The surface this nanobody comes to cover on the bacterial ribonuclease VapC is mostly helical, with short loops, and mixes hydrophobic side chains with charged ones.

Target sequence: MSDSTTVYVLDSYALLAYLGGETGEGRVKEILHETSRGNNRTLMSLINLGEVVYITERERGLAKAQEVLAIIEQLPIEILSVDRQVVLGAAHVKANYPVAYADAFAITAAQANDGVLVTGDPEFKVVKDVVRIEWIG

Starting nanobody: QVQLQESGGGLVQPGGSLRLSCAASGSIPIILEMGWYRQAPGKQRELVAAIYFTGNTNYADSVKGRFTISRDNAKNTVYLQMNSLKPEDTAVYYCTALDAMHVEDYWGQGTQVTVSS

Predicted structure:
């Protein structure tokens, strides 16, 4: 009996789209709905969670960022910890591809989990051959 | 289980105004988004306006500048102020709420808005 559950990895773009109703929100909503039913898994690096939080604080203040964090903790998203192995993996990606350091953590998470990176950030085009990407937006 | 109840619909002349309200009651979950959809006879249901817990709003192009959505989180109530109403706005208006935890939409039963001269 094989388990073919799809694994999705959200970057900060994808989660912000869902939380704020931006372009691509509908697809992220579908993915999370199926996750809540046990039909797939949805992951996010702790580093990319930090991006969502600081962007929210910068744009809308600390109180809103605390609300966002509380909501994210209720969503069916596994927040991946960051240890030495993850950092070194992300550093390798950063060294070889012109991506932001935080994006390297999303890529590493997808690679490590044989997952599909969900993003609308066109900067990820440079890694299309080393990670599966589902484009939103 | 959450229940949504719309109010404020009715008959109005073109150019007039209405304010719709939708109150959530029962076992109210954490609500990420509240909004309004409408459906005219023979047409598909369409988004009118949505408001997110962040304060972000989204409007259909056909209502921008005329409709304003707002939310009172303490009362778990969403409002739609509809100004400069046109016959094309005639529809049943449905309130929606997105349950953050279950990632599921809840729907009200609808309120009729009729704009005719």

Nothing here is measured in a lab: both the structures and the outcomes are computed. Residues are numbered sequentially along each chain, not by an antibody scheme. Each mutation is made in the binder and judged against the working design, the best so far. The starting nanobody has no reliably predicted position on the target.

Q: What is the expected effect of M101R on binding, relative to the starting design?

A: Binding is likely improved. The new CDR3 arginine only brushes target Q74 and P76. It may suit an exposed position better than methionine, but these contacts do not explain the gain. M101R is kept.

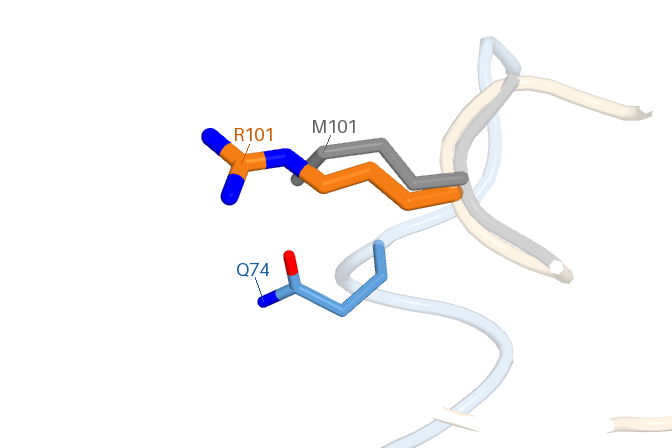
M101R near target Q74, with the old side chain in gray, the new one in orange and the target in blue. In every panel, a dashed line is a polar contact in that particular model; the text follows the consensus of the predictions, so the two can differ.

Q: Is I30F/F53V predicted to outperform the working design at binding?

A: Yes, by a wide margin. In CDR1, F30 lies against target I71 and Q74, as isoleucine does. In CDR2, V53 keeps the backbone hydrogen bond to target K64 and the packing against E67, V68 and I71, but gives up L19. Binder Y52 and T54 now reach target L19, and T54 also meets G20. The smaller valine may let CDR2 settle closer, though neither mutation can be credited alone. Both are carried forward.

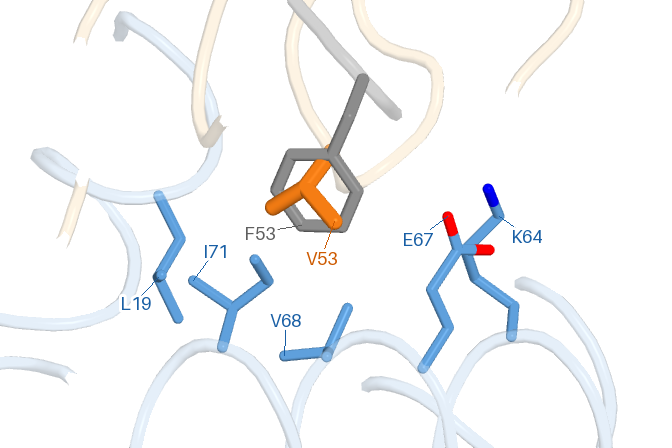
F53V with target L19, K64, E67, V68 and I71.

Q: Before L98F/A100N/R101H goes on an order sheet, is it expected to hurt binding?

A: Yes, predicted binding suffers greatly. Within CDR3, F98 still meets target Y18 and K29, and H101 grazes Q74. Where alanine makes little contact, N100 hydrogen bonds to target Y18 and the backbone of I71. Elsewhere, binder L32, Y52 and V53 lose packing against target I71, L19 and V68 respectively. New hydrogen bonds evidently need not mean a better overall fit. The set is discarded.

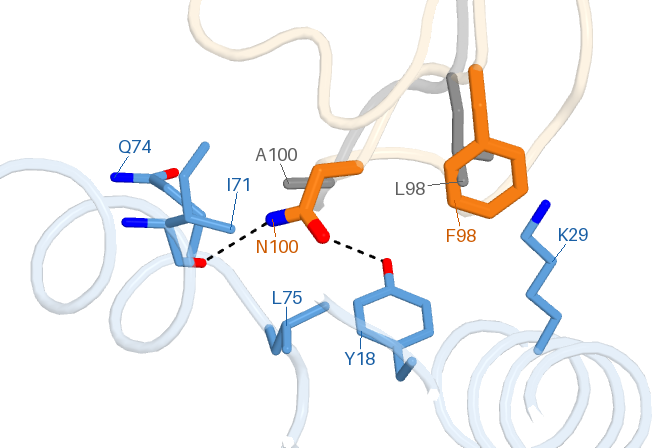
A100N and L98F with target Y18, K29, I71, Q74 and L75.

Q: After Y52F, is the nanobody predicted to bind more or less tightly?

A: Less tightly, it seems. With or without its hydroxyl, this CDR2 ring covers target L19, G20 and G21. However, binder E33 now sits near the similarly charged target E25, and binder E104 loses its salt bridge to target R37. Repulsion between the glutamates may contribute. The working design keeps Y52.

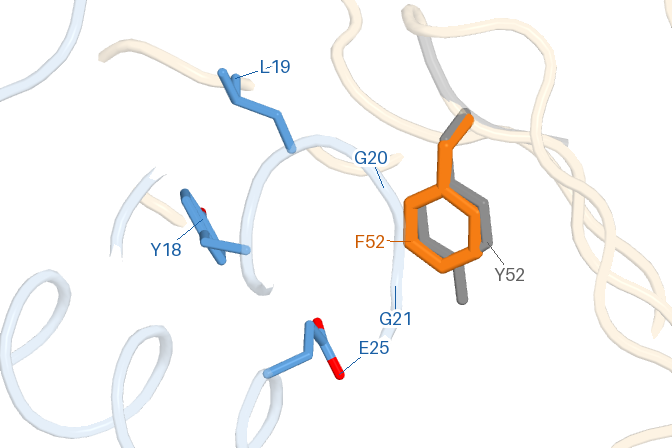
Y52F with target Y18, L19, G20, G21 and E25.

Q: Report the expected binding outcome of L32I relative to the working design.

A: Binding is likely impaired. The CDR1 leucine touches target Y18 and I71, whereas isoleucine retains only Y18, and binder E33 again approaches target E25. Branching next to the backbone may shift the loop unfavorably. Leucine stays.

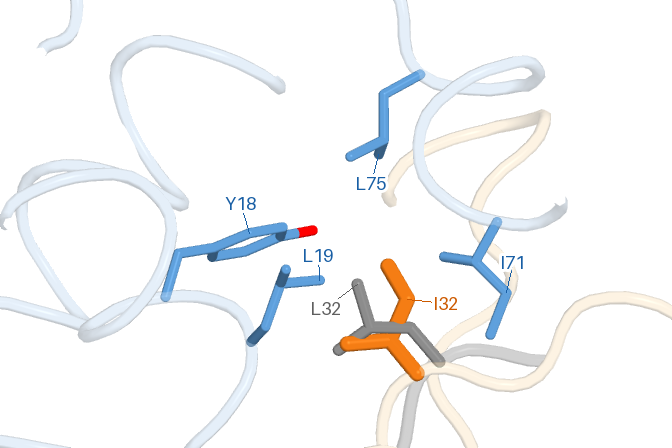
Binder L32I with target Y18, L19, I71 and L75.

Q: Does the E104I design outperform the working design in predicted binding?

A: No, they perform alike. The CDR3 glutamate forms a salt bridge with target R37, while isoleucine finds no lasting contact. That bridge appears dispensable, perhaps because exposed charges interact nearly as well with water. The mutation is not kept.

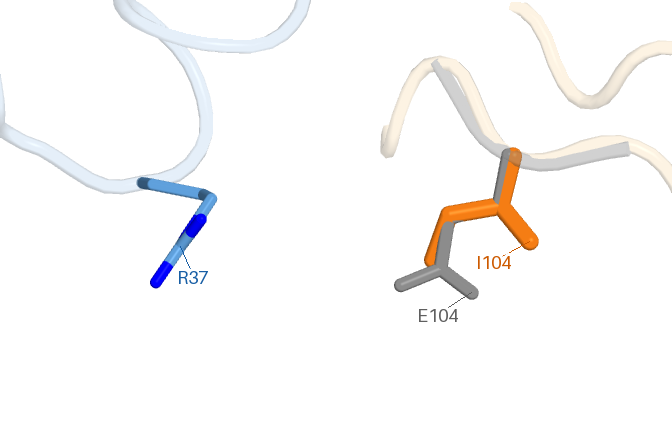
E104I with target R37.

Q: Before ordering E33K/Y52F/H102T, should we expect it to harm binding?

A: No, it is predicted to help. In CDR1, E33 has no stable partner, but K33 forms a salt bridge with target E25, despite lying near the positive K29. Binder F52 adds target E25 to the ring's contacts, and T102 in CDR3 preserves a backbone hydrogen bond to target S36. Binder T54 gains a hydrogen bond to the backbone of target L19.

Since Y52F alone is unfavorable, context matters: the charge reversal plausibly turns repulsion into attraction, though its effect is not isolated. All three mutations enter the working design.

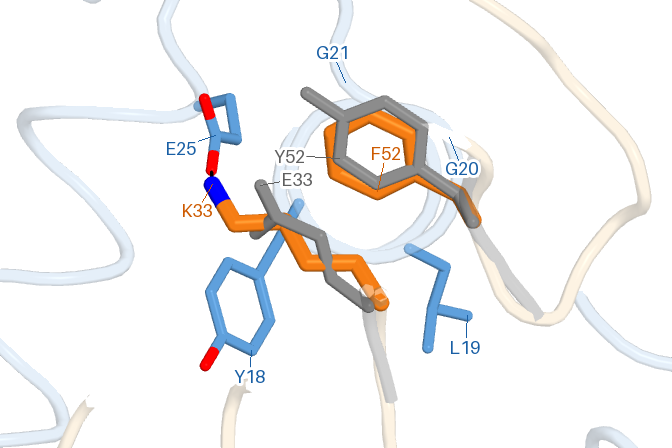
Y52F and E33K with target Y18, L19, G20, G21 and E25.

Q: With F52I, is modelled binding stronger or weaker?

A: Much weaker, it seems. Isoleucine touches target L19 and G20 but, unlike the ring, misses G21 and E25. Binder N58 also loses its hydrogen bond to the backbone of target G21, and binder V53 leaves target V68. Glycines expose their backbone, which a flat ring probably covers better than a short, branched chain. F52 is retained.

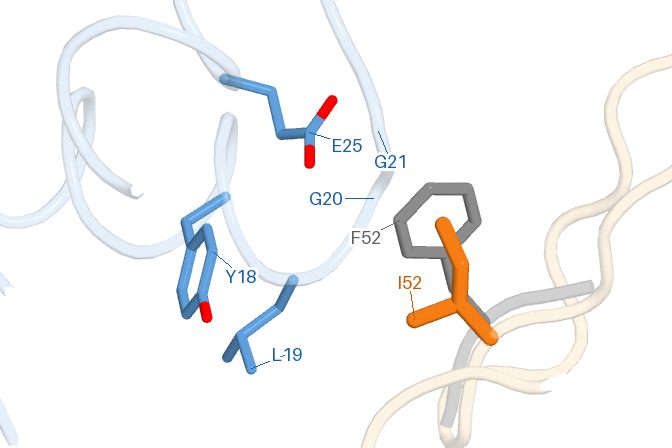
F52I with target Y18, L19, G20, G21 and E25.

Q: How is L32A expected to bind relative to the working design?

A: Likely comparably. Binder L32 at this stage rests against target Y18, while alanine only skims I71. Bulk here seems unnecessary, so the earlier isoleucine penalty may reflect its shape or the E33 then beside it. The working design is unchanged.

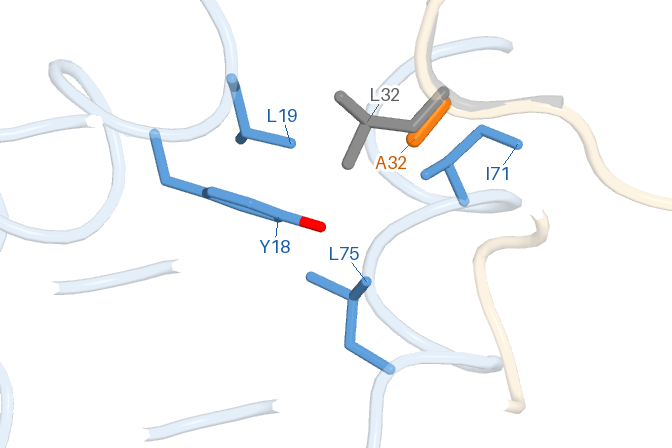
Binder L32A with target Y18, L19, I71 and L75.

Q: Is I31L predicted to bind better than the working design?

A: No, the two are about level. Either side chain at this CDR1 position hardly reaches target I71. Binder F30 picks up target A70, while binder T54 loses its hydrogen bond to target L19. A conservative swap at the rim appears tolerated, but it is not adopted.

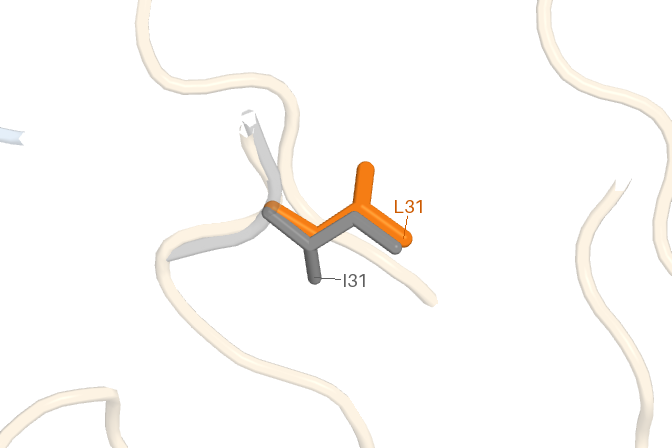
I31L, with no target residue near enough to draw.

Q: Before T54K/L98N/D105T is ordered, do the predictions say it hurts binding?

A: Yes, severely, and the nanobody can no longer be placed with confidence. In the working design, T54 fits against target L19 and G20, L98 lies on target Y18 and K29, and D105 forms a salt bridge with that lysine. The mutations could crowd CDR2, weaken hydrophobic packing and remove a charge pair, but without a reliable structure their effects remain guesses. None is kept.

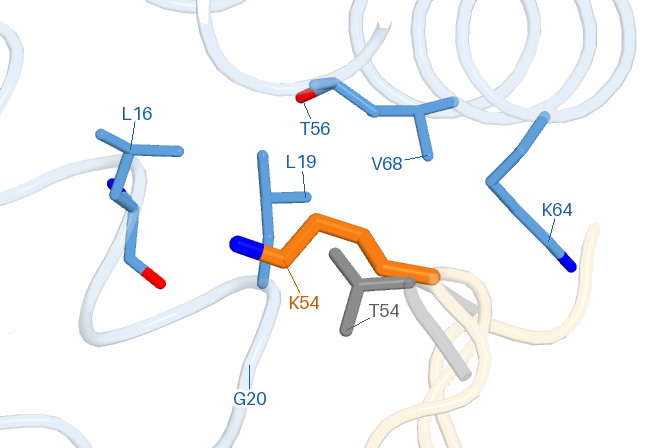
T54K, with the variant laid onto the earlier design's pose, beside target L16, L19, G20, T56, K64 and V68.

Q: After L98F alone, should the nanobody hold the target more or less tightly?

A: Far less tightly, by prediction. Phenylalanine contacts target Y18 and K29 just as leucine does, yet binder T54 and T102 lose hydrogen bonds to target L19 and S36, and binder V103 leaves target K29. The larger ring may wedge the surfaces apart. It could also account for much of the loss with L98F/A100N/R101H. Leucine stays.

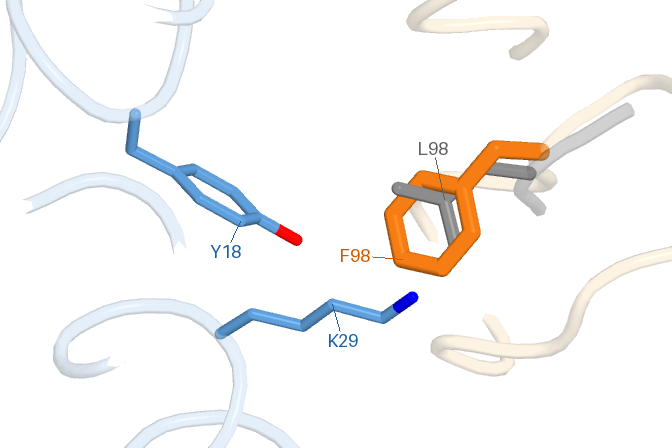
L98F with target Y18 and K29.

Q: Give the expected binding outcome of F30I/F52L/N56Y against the working design.

A: Binding is likely much impaired. Binder position 30 loses target I71, and position 52 loses target L19 and E25. In CDR2, Y56 still touches target G20 but lacks asparagine's hydrogen bonds to the G20 backbone and R60. Binder N58 loses its bond to target G21 too. The result echoes F52I, although the blame cannot be divided among the mutations. The design is set aside.

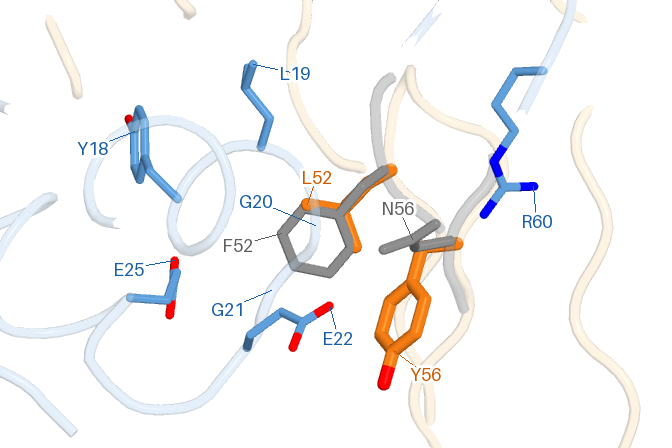
F52L and N56Y with target Y18, L19, G20, G21, E22, E25 and R60.

Q: Does N56S/V103F surpass the working design in computed binding?

A: No, it underperforms. Binder S56 keeps the hydrogen bond to target R60 but not the one to the G20 backbone. In CDR3, F103 stays on target L32, H33 and P76, trading K29 for S36. Binder T54 and N73 also lose hydrogen bonds to target L19 and E67. Serine's shorter reach, phenylalanine's bulk or both may be responsible. Neither is kept.

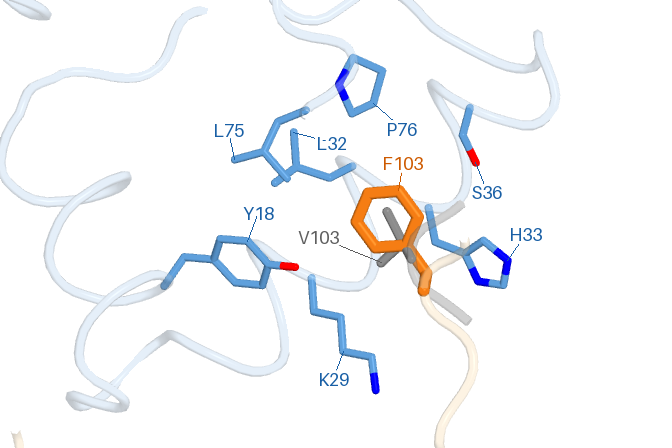
V103F with target Y18, K29, L32, H33, S36, L75 and P76.

Q: Before G55N/L98W joins an order, is it expected to cost binding?

A: Yes, predicted binding falls sharply. Position 55 in CDR2 only grazes target R60 and K64 either way. Binder W98 remains on target Y18 and K29, but binder T54, N73 and T102 lose hydrogen bonds to target L19, E67 and S36. The resemblance to L98F suggests excess bulk, though replacing a flexible glycine may also matter. The pair is dropped.

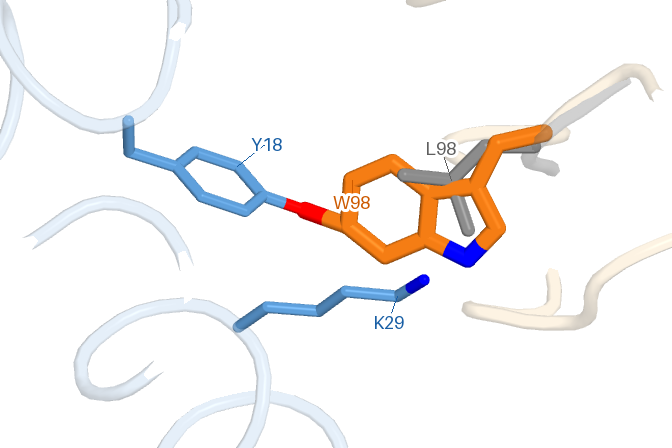
L98W with target Y18 and K29.

The best design overall is I30F/E33K/Y52F/F53V/M101R/H102T, which has a confidently modelled interface and is predicted to bind far better than the start.

Final sequence: QVQLQESGGGLVQPGGSLRLSCAASGSIPFILKMGWYRQAPGKQRELVAAIFVTGNTNYADSVKGRFTISRDNAKNTVYLQMNSLKPEDTAVYYCTALDARTVEDYWGQGTQVTVSS

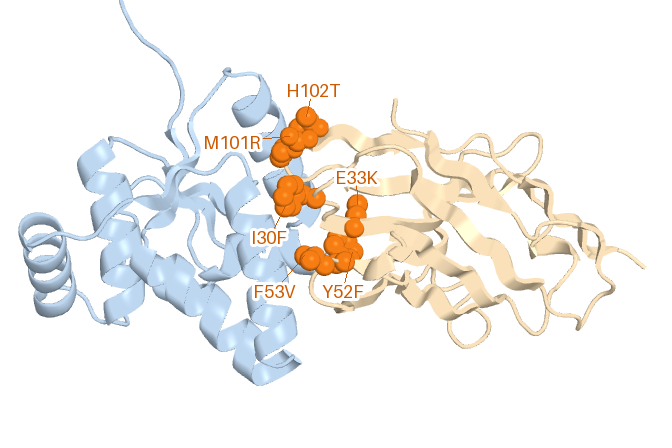
The final complex, with the target in pale blue, the binder in pale orange and side chains that differ from the start as orange spheres.

Against this target, the predictions favor a CDR2 that closely follows target L19, G20 and G21, with an aromatic ring at binder position 52 and compact polar residues, T54, N56 and N58, bonding to the target backbone. Around target I71 they favor binder F30 together with the smaller V53, while framework N73 bonds to target E67. Opposite target E25, the preferred combination has lysine at binder position 33 alongside F52.

In CDR3, they favor modest hydrophobic side chains: L98 against target Y18 and K29, and V103 against target K29, L32, H33 and P76. An acid at binder position 105 pairs with target K29, though its contribution is not tested alone.

Binder positions 31, 32 and 104 allow some change, although isoleucine at 32 is disfavored where tried. Above all, the predictions argue against aromatic bulk at 98, an aliphatic replacement for the ring at 52, and combinations that strip away CDR2's hydrogen bonds to the target's glycines.